The target is a plant invertase/pectin methylesterase inhibitor from Trifolieae, or possibly one domain of it. Its binding site is mostly helical, with a short stretch of loop, and the binder is an antibody Fv.

Target sequence: MVSDILQNATNTLNYIQVLVSQTKDLQLQRKLSICAETYIPLVKTVLPQAIDSINQKKYGLAAYSMVYIGKEIDSCNKQFSSSPLGDRTSFLHKLLDIAAAILKQLISG

Starting Fv: VH: QVQLKESGPGLVAPSQSLSITCTVSGFDITIAWLNWVRQPPEKGLEWLGMINTLDPKEYNSALKSRLSITKDNSKSQVFLKMNSLQTDDTARYYCAMVIYTRNGEYWGQGTLVTVSA VL: NIMMTQSPSSLAVSAGEKVTMSCKSSQSLFDSDNKKTYLAWYQQKPGQSPKLLIYWASTRASGVPDRFTGSGSGTDFTLTINSVQTEDLAVYYCHQYLIGHTFGGGTKLEIK

The two are predicted to dock like this:
Amino acid sequence: MVSDILQNATNTLNYIQVLVSQTKDLQLQRKLSICAETYIPLVKTVLPQAIDSINQKKYGLAAYSMVYIGKEIDSCNKQFSSSPLGDRTSFLHKLLDIAAAILKQLISG
Amino acid sequence: QVQLKESGPGLVAPSQSLSITCTVSGFDITIAWLNWVRQPPEKGLEWLGMINTLDPKEYNSALKSRLSITKDNSKSQVFLKMNSLQTDDTARYYCAMVIYTRNGEYWGQGTLVTVSA
Amino acid sequence: NIMMTQSPSSLAVSAGEKVTMSCKSSQSLFDSDNKKTYLAWYQQKPGQSPKLLIYWASTRASGVPDRFTGSGSGTDFTLTINSVQTEDLAVYYCHQYLIGHTFGGGTKLEIK
Repeated sequence: MVSDILQNATNTLNYIQVLVSQTKDLQLQRKLSICAETYIPLVKTVLPQAIDSINQKKYGLAAYSMVYIGKEIDSCNKQFSSSPLGDRTSFLHKLLDIAAAILKQLISG
Repeated sequence: QVQLKESGPGLVAPSQSLSITCTVSGFDITIAWLNWVRQPPEKGLEWLGMINTLDPKEYNSALKSRLSITKDNSKSQVFLKMNSLQTDDTARYYCAMVIYTRNGEYWGQGTLVTVSA
Repeated sequence: NIMMTQSPSSLAVSAGEKVTMSCKSSQSLFDSDNKKTYLAWYQQKPGQSPKLLIYWASTRASGVPDRFTGSGSGTDFTLTINSVQTEDLAVYYCHQYLIGHTFGGGTKLEIK
């Protein structure tokens, strides 16, 4: 589940890089580059650390990470009236919400 | 703590090229935007250009033909090159780092470059 | 290119007084997609590097005293210092970052 989140976040980052290389619209390029500033640490650091936390049964840290990642994705989407990332960000947000709920149950249980 | 330091030649002859290095410590420049700004003595600020997180560059349109900005992420350095210097290019040259997702902005102390025969 | 015009070019006030200074852009700095206005204010004290005071037209940067207030929208912007302190002696620059980057000419604030 969190590995799927990492894969989808990585795919989204790769797509952002493609769009940045293709666009001549400087404003769109800047907004997409701000989104890359969001996704790079998520892919390189936050999601790998969340996976490691789950492997160590530190479910609270992992659950917090899912909520944090969701907020970061929302801040990227706020750059646009109609996101050029399409359904990628809404799908990823749904995965994050499910993961956070499951991890919170594991803390309780 | 984040620190930026510009290093440049001090004195340059007219028609020559200027090279300035900005060294960043305390932050990972792969997620930052690096700007160059200059200030002639007793005058205002002039933006020269920037290099963004994903490597696209933007330049001041009036100066674009003379400017080149590059970076080396592994050395945590950003470079400014300006060709065909004239005496009115005499200024203090600053680098400034912007981190949009953290609303952070950091400036170096600037380096004075004098263009004189 | 977006032109930025600041006024006045200089002013002098006594400590404790309220100061306002104006910045006008040649076109709107508002982005209707993200609802942000791409206007910043900088303070440059004598012998120092510029320091960011305000971004997004009205948001104070971290560590900036609440006596500094940015306001305005579209093309017309104001920086207000509600009770000027002696350490506020500086040149103040507005800066647009919507299309390229342009600094205004600056407003020099002196304390009597």

All structures and binding changes described here are computational predictions, not observations. Numbering is sequential along each chain rather than by an antibody scheme. Binder residues carry VH or VL, and unmarked residues belong to the target. Each step is compared with the incumbent, the best design so far.

## Step 1

VH p.Tyr100Leu replaces a CDR-H3 residue that packs against Ile34 and hydrogen-bonds through its backbone to Glu37. VL p.Gly100Met replaces a CDR-L3 glycine that grazes Arg30. The pair yields a binder predicted to grip the target far less firmly, and the starting design remains the incumbent. No reliable pose emerges, so the cause is uncertain, though there may be little room for a side chain at the glycine.

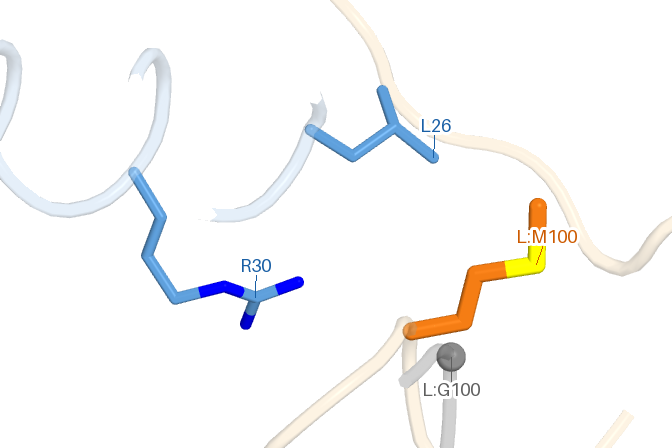
VL p.Gly100Met is shown near Leu26 and Arg30, with the old residue gray, the new one orange and the target's residues blue. Each close-up shows one of several predicted models, with close polar atoms joined by dashes; the text counts only contacts that most of the models share.

## Step 2

The swaps are VH p.Asn52Gln in CDR-H2, VH p.Tyr100Arg and VL p.Leu98Tyr. The old asparagine hydrogen-bonds to Ser33, the tyrosine contacts Ile34 and Glu37, and the leucine's backbone bonds to Gln27 and Arg30. The predicted effect on binding is strongly positive, and all three carry forward.

VH Arg100 keeps its predecessor's contacts and also packs against Glu37, while VL Tyr98 adds packing on Gln27. VH Gln52 makes only glancing contact, but VH Trp33 and the VH Thr53 backbone now bond to Ser33. VH Trp33 and VH Thr101 lose their bonds to Glu37. A positive charge near that glutamate plausibly helps, although no swap is isolated.

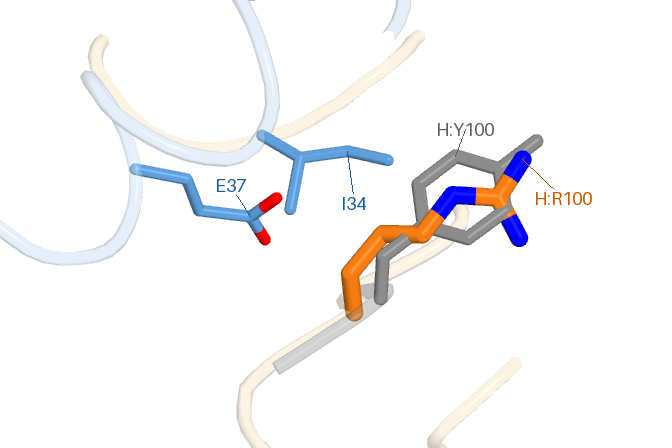
VH p.Tyr100Arg is shown with Ile34 and Glu37.

## Step 3

VH p.Thr53Tyr, VH p.Leu54Val and VH p.Arg100Ile come together. The threonine contacts Ser33, Ala36 and Glu37, the leucine rests on Gln17, Val20 and Ala36, and the arginine contacts Ile34 and Glu37. Carrying these, the binder is predicted to form a much weaker interaction than the incumbent's. It has no dependable pose. Crowding by tyrosine, the shorter reach of valine and the lost charge are all possible causes.

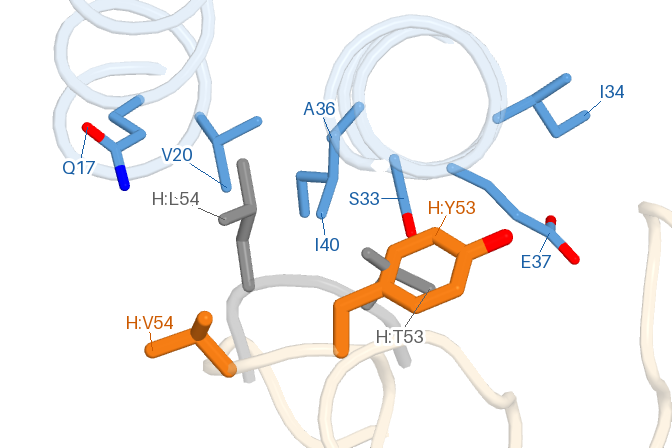
VH p.Thr53Tyr and VH p.Leu54Val are laid onto the earlier pose beside Gln17, Val20, Ser33, Ala36 and Glu37.

## Step 4

This step combines VH p.Gln52Arg, VL p.Asn34His and VL p.Gly100Arg. The glutamine brushes Gln29, Arg30 and Ser33, the CDR-L1 asparagine hydrogen-bonds to Gln79, and the glycine's backbone now bonds to Arg30. In the model, the mutant looks like a large setback and is discarded. Its pose is unresolved, but both new arginines would lie near Arg30, where repulsion and crowding are plausible.

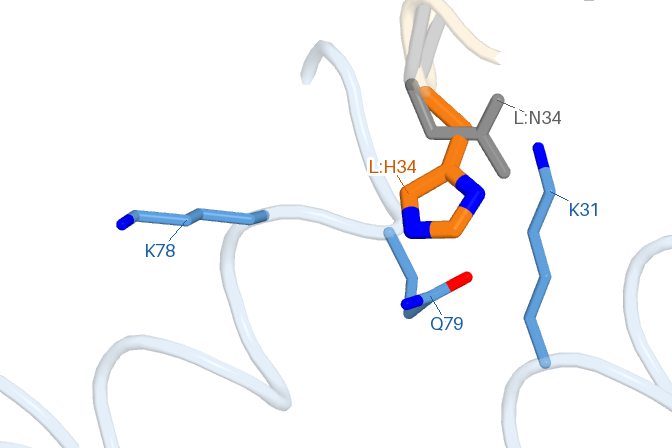
VL p.Asn34His is laid onto the earlier pose near Lys31, Lys78 and Gln79.

## Step 5

VH p.Thr30Glu changes a CDR-H1 residue with no stable target contact, and VH p.Ile99Arg changes one that only grazes Glu37. Predicted binding with the pair improves, and this design becomes the incumbent.

VH Glu30 packs on Ile40 and forms a salt bridge with Lys44, while VH Arg99 bridges to Glu37. Nearby, VH Thr101 regains a bond to Glu37, and VH Arg102 engages Tyr68 and Glu72. The likely benefit is that underused positions now face opposite charges, though their shares cannot be separated.

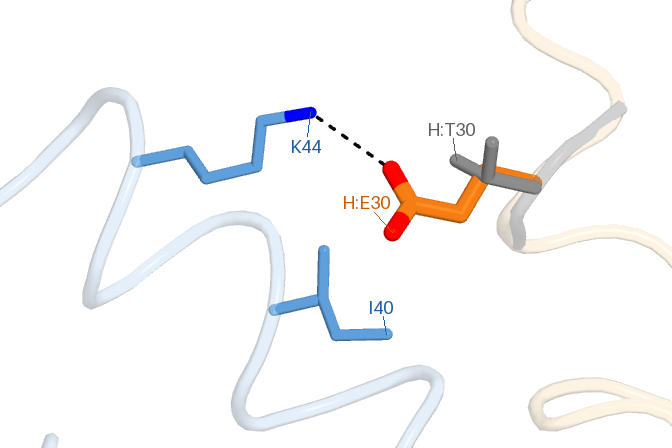
VH p.Thr30Glu is shown with Ile40 and Lys44.

## Step 6

The swaps are VH p.Pro56Tyr, VL p.Tyr38Arg and VL p.Tyr98His. The CDR-H2 proline packs on Val20 and Gln29, VL Tyr38 skims Gln79, and VL Tyr98 contacts Gln27 and Arg30. They yield a binder expected to hold the target far less firmly than the incumbent does.

The pose shifts. VH Tyr56 leaves Val20 to lie against Gln29, Arg30 and Ser33, VL His98 has no lasting contact, and VH Trp33 loses Arg30 and Ser33. VL Arg38 sits close to Arg30, so repulsion may compound the added bulk in CDR-H2.

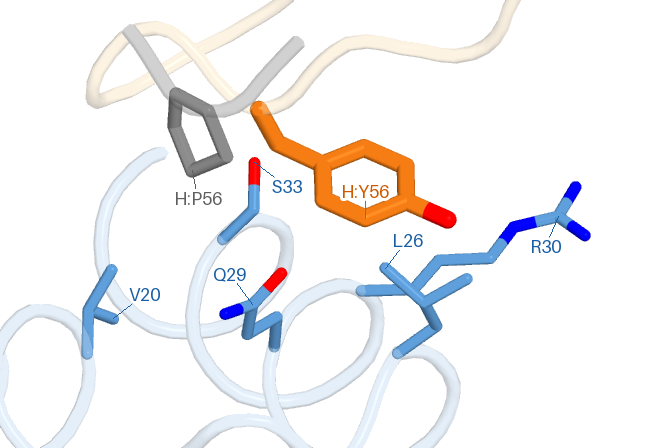
VH p.Pro56Tyr is shown with Val20, Leu26, Gln29, Arg30 and Ser33.

## Step 7

VH p.Glu58Asp shortens a CDR-H2 residue that packs on Leu26 and bridges to Arg30. VH p.Arg99Asp reverses the charge paired with Glu37. The computed effect is strongly negative, and neither is kept.

Both salt bridges disappear, as do the hydrogen bonds from VH Arg100 and VH Thr101 to Glu37. Aspartate is probably too short to reach Arg30 from VH 58 and electrostatically unwelcome near Glu37 at VH 99.

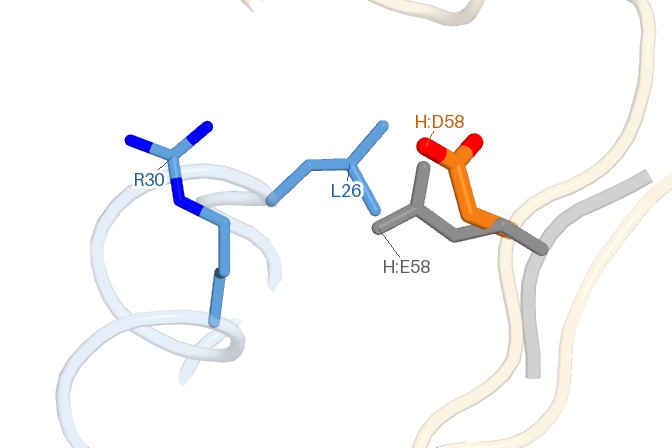
VH p.Glu58Asp is shown with Leu26 and Arg30.

## Step 8

VL p.Tyr98His is paired with VL p.His101Ser. The tyrosine packs on Gln27 and bonds through its backbone to Gln27 and Arg30, while the old histidine only skims Arg30. Carrying both, the binder forms a stronger predicted interaction and becomes the incumbent.

VL His98 retains just the backbone bond to Gln27, and VL Ser101 makes no consistent contact. The contacts do not explain the gain, although smaller residues might let CDR-L3 settle more easily. Since histidine is tolerated here, the loss in step 6 more likely comes from the other swaps made there.

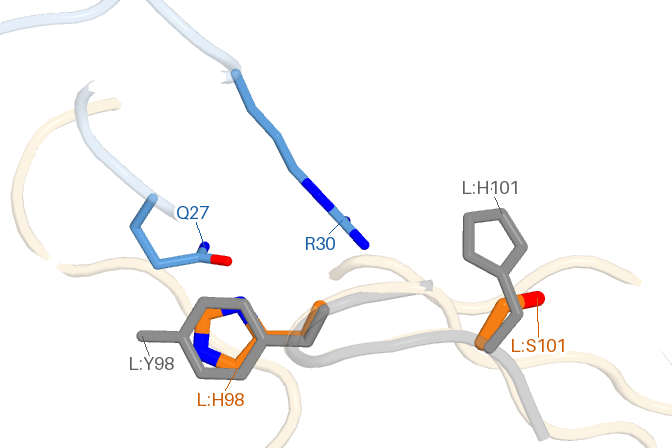
VL p.Tyr98His and VL p.His101Ser are shown with Gln27 and Arg30.

## Step 9

VH p.Leu54Tyr replaces a leucine nestled against Ile16, Gln17, Val20 and Ala36. VL p.Asp33Ser removes an aspartate that bridges to Lys31 and hydrogen-bonds to Ser81. The mutant looks far worse than the incumbent in the prediction.

VH Tyr54 reaches Leu13 and Ile40 but gives up Ile16 and Val20, and CDR-H1 loses packing on Ile40 and Pro41. VL Ser33 only brushes its neighbors. The ring may fit the leucine's patch poorly, and serine cannot replace the charge pair.

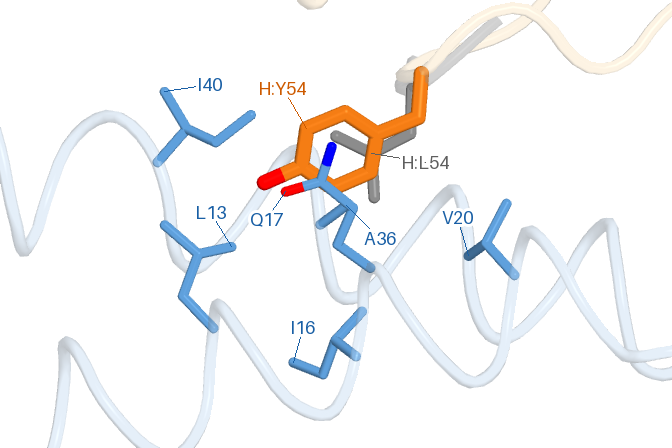
VH p.Leu54Tyr is shown with Leu13, Ile16, Gln17, Val20, Ala36 and Ile40.

## Step 10

VL p.Asp33Ser, again removing the partner of Lys31 and Ser81, now accompanies VH p.Arg99Phe. In the current incumbent, that arginine only grazes Glu37. Modelled binding worsens, and both swaps are dropped.

VL Ser33 hydrogen-bonds to Lys31 but loses the salt bridge and Ser81. VH Phe99 finds no stable partner, and CDR-H3 sheds packing on Ile34 and Glu37. Both designs with this serine decline, which suggests the aspartate matters. The steeper decline in step 9 hints at an added cost from VH Tyr54.

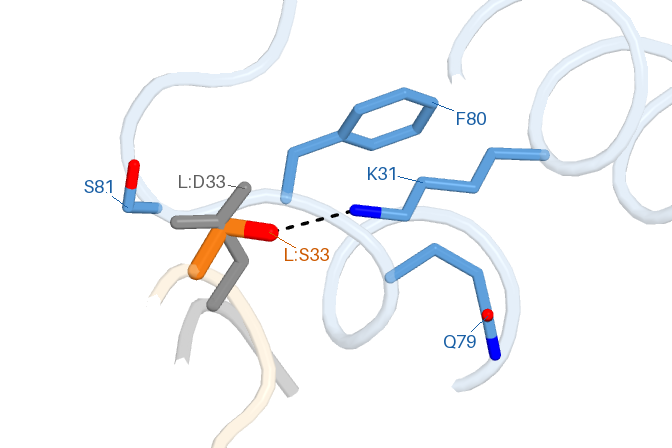
VL p.Asp33Ser is shown with Lys31, Gln79, Phe80 and Ser81.

## Step 11

VH p.Pro56Val changes the proline on Val20 and Gln29, and VL p.Asp31Leu removes the other CDR-L1 aspartate bridging to Lys31. The result is a binder with a far weaker predicted grip, so the incumbent stands.

VL Leu31 makes no persistent contact, and VH Val56 trades Val20 for Ser33. VH Leu54 also loses Val20, and VH Trp33 loses Ser33. A missing salt bridge and a displaced CDR-H2 could both contribute.

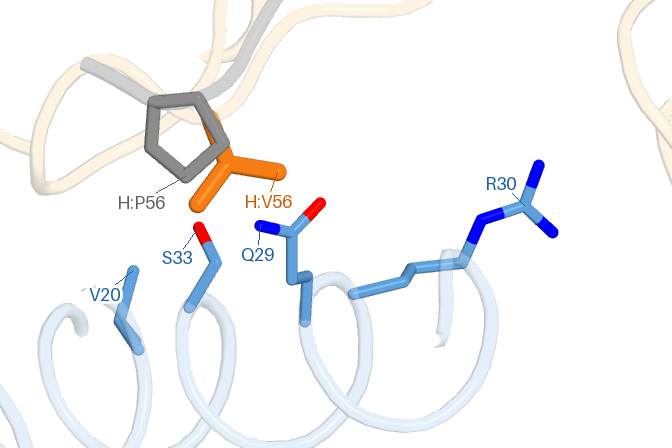
VH p.Pro56Val is shown with Val20, Gln29, Arg30 and Ser33.

## Step 12

The swaps are VH p.Glu30Ile, VH p.Pro56Ala and VH p.Arg100Met. The old residues contact Ile40 and Lys44, Val20 and Gln29, and Ile34 and Glu37, respectively. The predicted effect is negative, and none carries forward.

VH Ile30 merely skims Lys44, and VH Ala56 keeps only Gln29. VH Met100 preserves the arginine's contacts, though without its charge. The lost Lys44 bridge and Val20 packing are the most visible explanations.

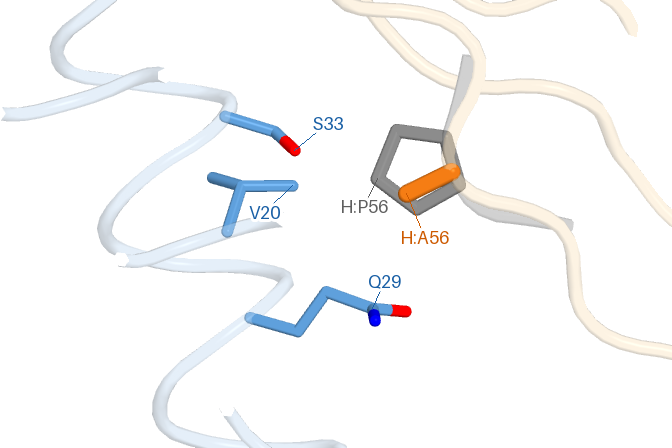
VH p.Pro56Ala is shown with Val20, Gln29 and Ser33.

## Step 13

VH p.Pro56Leu replaces the proline against Val20 and Gln29, while VL p.Asn34Gln lengthens the residue bonded to Gln79. Carrying these, the binder is expected to interact much more weakly than the incumbent.

Both new residues keep the old contacts, and VH Leu56 adds Ser33, although VH Leu54 loses Ile16. These small changes hardly account for so large a loss. Proline restricts the backbone, so its role may be to hold CDR-H2 in shape.

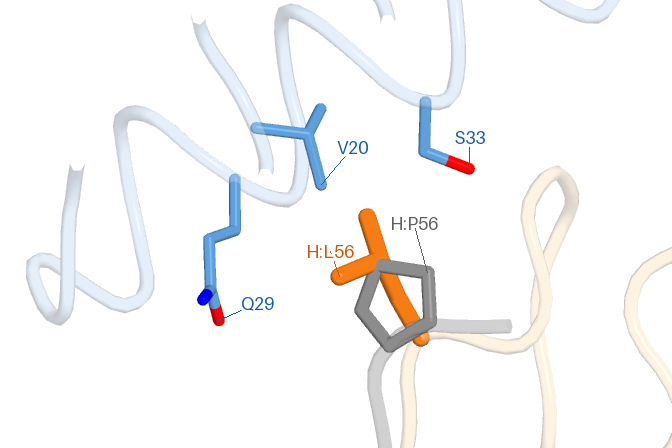
VH p.Pro56Leu is shown with Val20, Gln29 and Ser33.

## Step 14

VH p.Pro56Leu recurs with VH p.Leu54Ile. Both old residues pack on Val20, with the proline also on Gln29 and the leucine on Ile16, Gln17 and Ala36. The mutant looks like a major predicted setback and is not retained.

VH Ile54 misses Ile16 but keeps the rest, and VH Leu56 matches the proline's contacts. Again the contacts explain little. Every design lacking the proline declines, which fits a structural role, although it is never swapped alone.

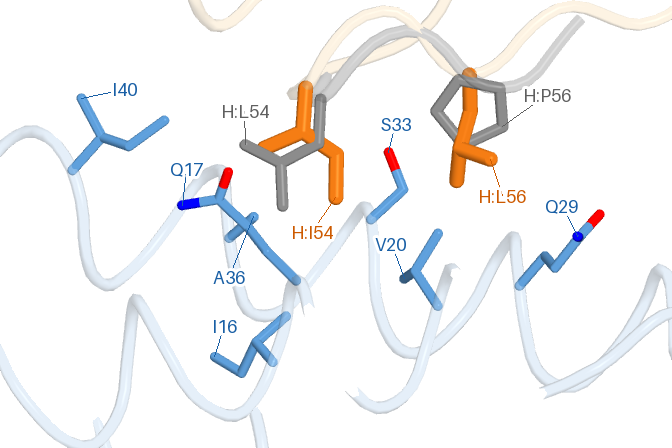
VH p.Leu54Ile and VH p.Pro56Leu are shown with Ile16, Gln17, Val20, Gln29 and Ala36.

## Step 15

This step combines VH p.Ile31Met, VH p.Trp33Tyr and VH p.Thr53Tyr. The isoleucine packs on Ile40 and Pro41, the tryptophan spans Arg30, Ser33 and Ile34, and the threonine contacts Ser33 and Ala36. Computed binding worsens sharply, leaving the incumbent in place.

No trustworthy pose is found, as in step 3, which also contains VH Tyr53. That position may be too tight for a ring, and losing the tryptophan's broad surface could add to the cost.

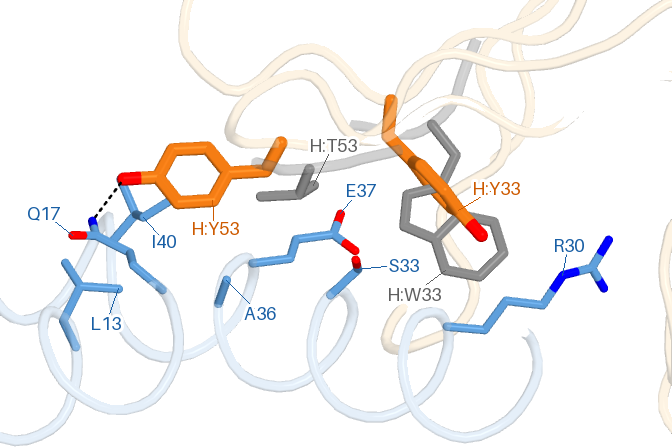
VH p.Thr53Tyr and VH p.Trp33Tyr are shown with Arg30, Ser33, Ala36, Glu37 and Ile40.

## Step 16

The swaps are VH p.Glu30Asp, VH p.Glu58Arg and VL p.Tyr97Phe. VH Glu30 contacts Ile40 and Lys44, VH Glu58 bridges to Arg30, and the VL Tyr97 backbone bonds to Arg30. They yield a binder predicted to grip far less firmly, and all are discarded.

VH Asp30 keeps Lys44 but loses Ile40. VH Arg58 contacts Leu26 and Gln29, while Arg30 pairs instead with VL Asp31. CDR-L3 loses its backbone bonds to Gln27 and Arg30. The charge reversal probably repositions Arg30 and disrupts that network.

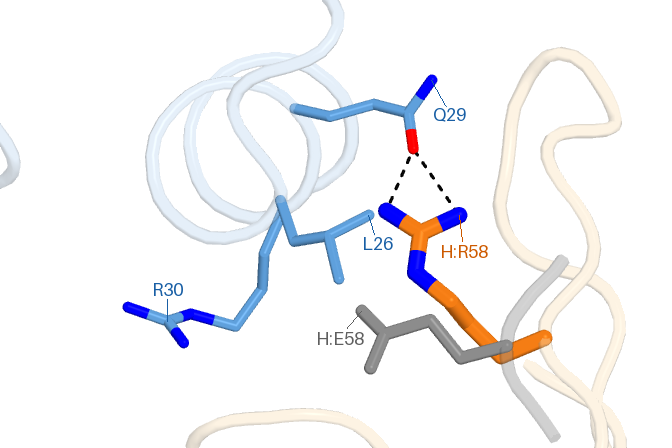
VH p.Glu58Arg is shown with Leu26, Gln29 and Arg30.

## The final design

The best design is the one from step 8, with a confidently modelled interface and predicted binding far stronger than at the start. It carries VH p.Thr30Glu, VH p.Asn52Gln, VH p.Ile99Arg, VH p.Tyr100Arg, VL p.Leu98His and VL p.His101Ser.

Final Fv: VH: QVQLKESGPGLVAPSQSLSITCTVSGFDIEIAWLNWVRQPPEKGLEWLGMIQTLDPKEYNSALKSRLSITKDNSKSQVFLKMNSLQTDDTARYYCAMVRRTRNGEYWGQGTLVTVSA VL: NIMMTQSPSSLAVSAGEKVTMSCKSSQSLFDSDNKKTYLAWYQQKPGQSPKLLIYWASTRASGVPDRFTGSGSGTDFTLTINSVQTEDLAVYYCHQYHIGSTFGGGTKLEIK

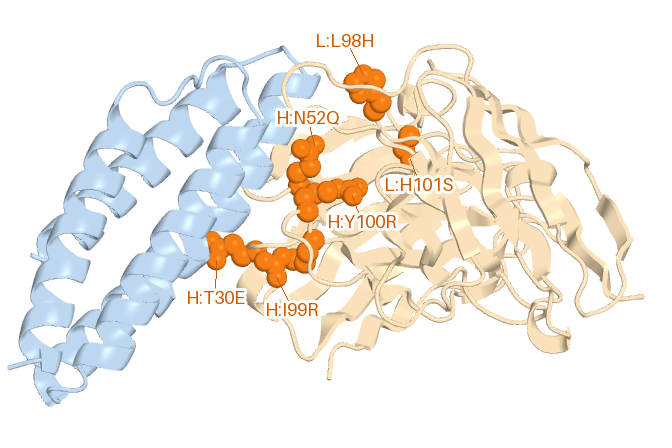
The final complex is shown with the target pale blue, the binder pale orange and side chains that differ from the start as orange spheres.

## What the target wants

Because the swaps come in groups, preferences at single positions are inferences. The predictions favor matched charges: glutamates at VH 30 for Lys44 and VH 58 for Arg30, aspartates at VL 31 and VL 33 for Lys31, and arginines in CDR-H3 toward Glu37 and Glu72.

They also favor closely fitted packing, with VH Trp33 across Arg30, Ser33 and Ile34, VH Ile31 on Ile40 and Pro41, and VH Leu54 and VH Pro56 around Val20. Compact residues appear to suit VH 53 and VL 100, where threonine and glycine offer backbone bonds to Ser33 and Arg30. The CDR-L3 backbone also holds Gln27, and VL Asn34 bonds to Gln79.

The predictions disfavor new positive charge near Arg30, negative charge near Glu37, shortened or neutralized salt-bridge partners, aromatic rings at VH 53, 54 or 56, and loss of the CDR-H2 proline, even when its replacement keeps the same contacts.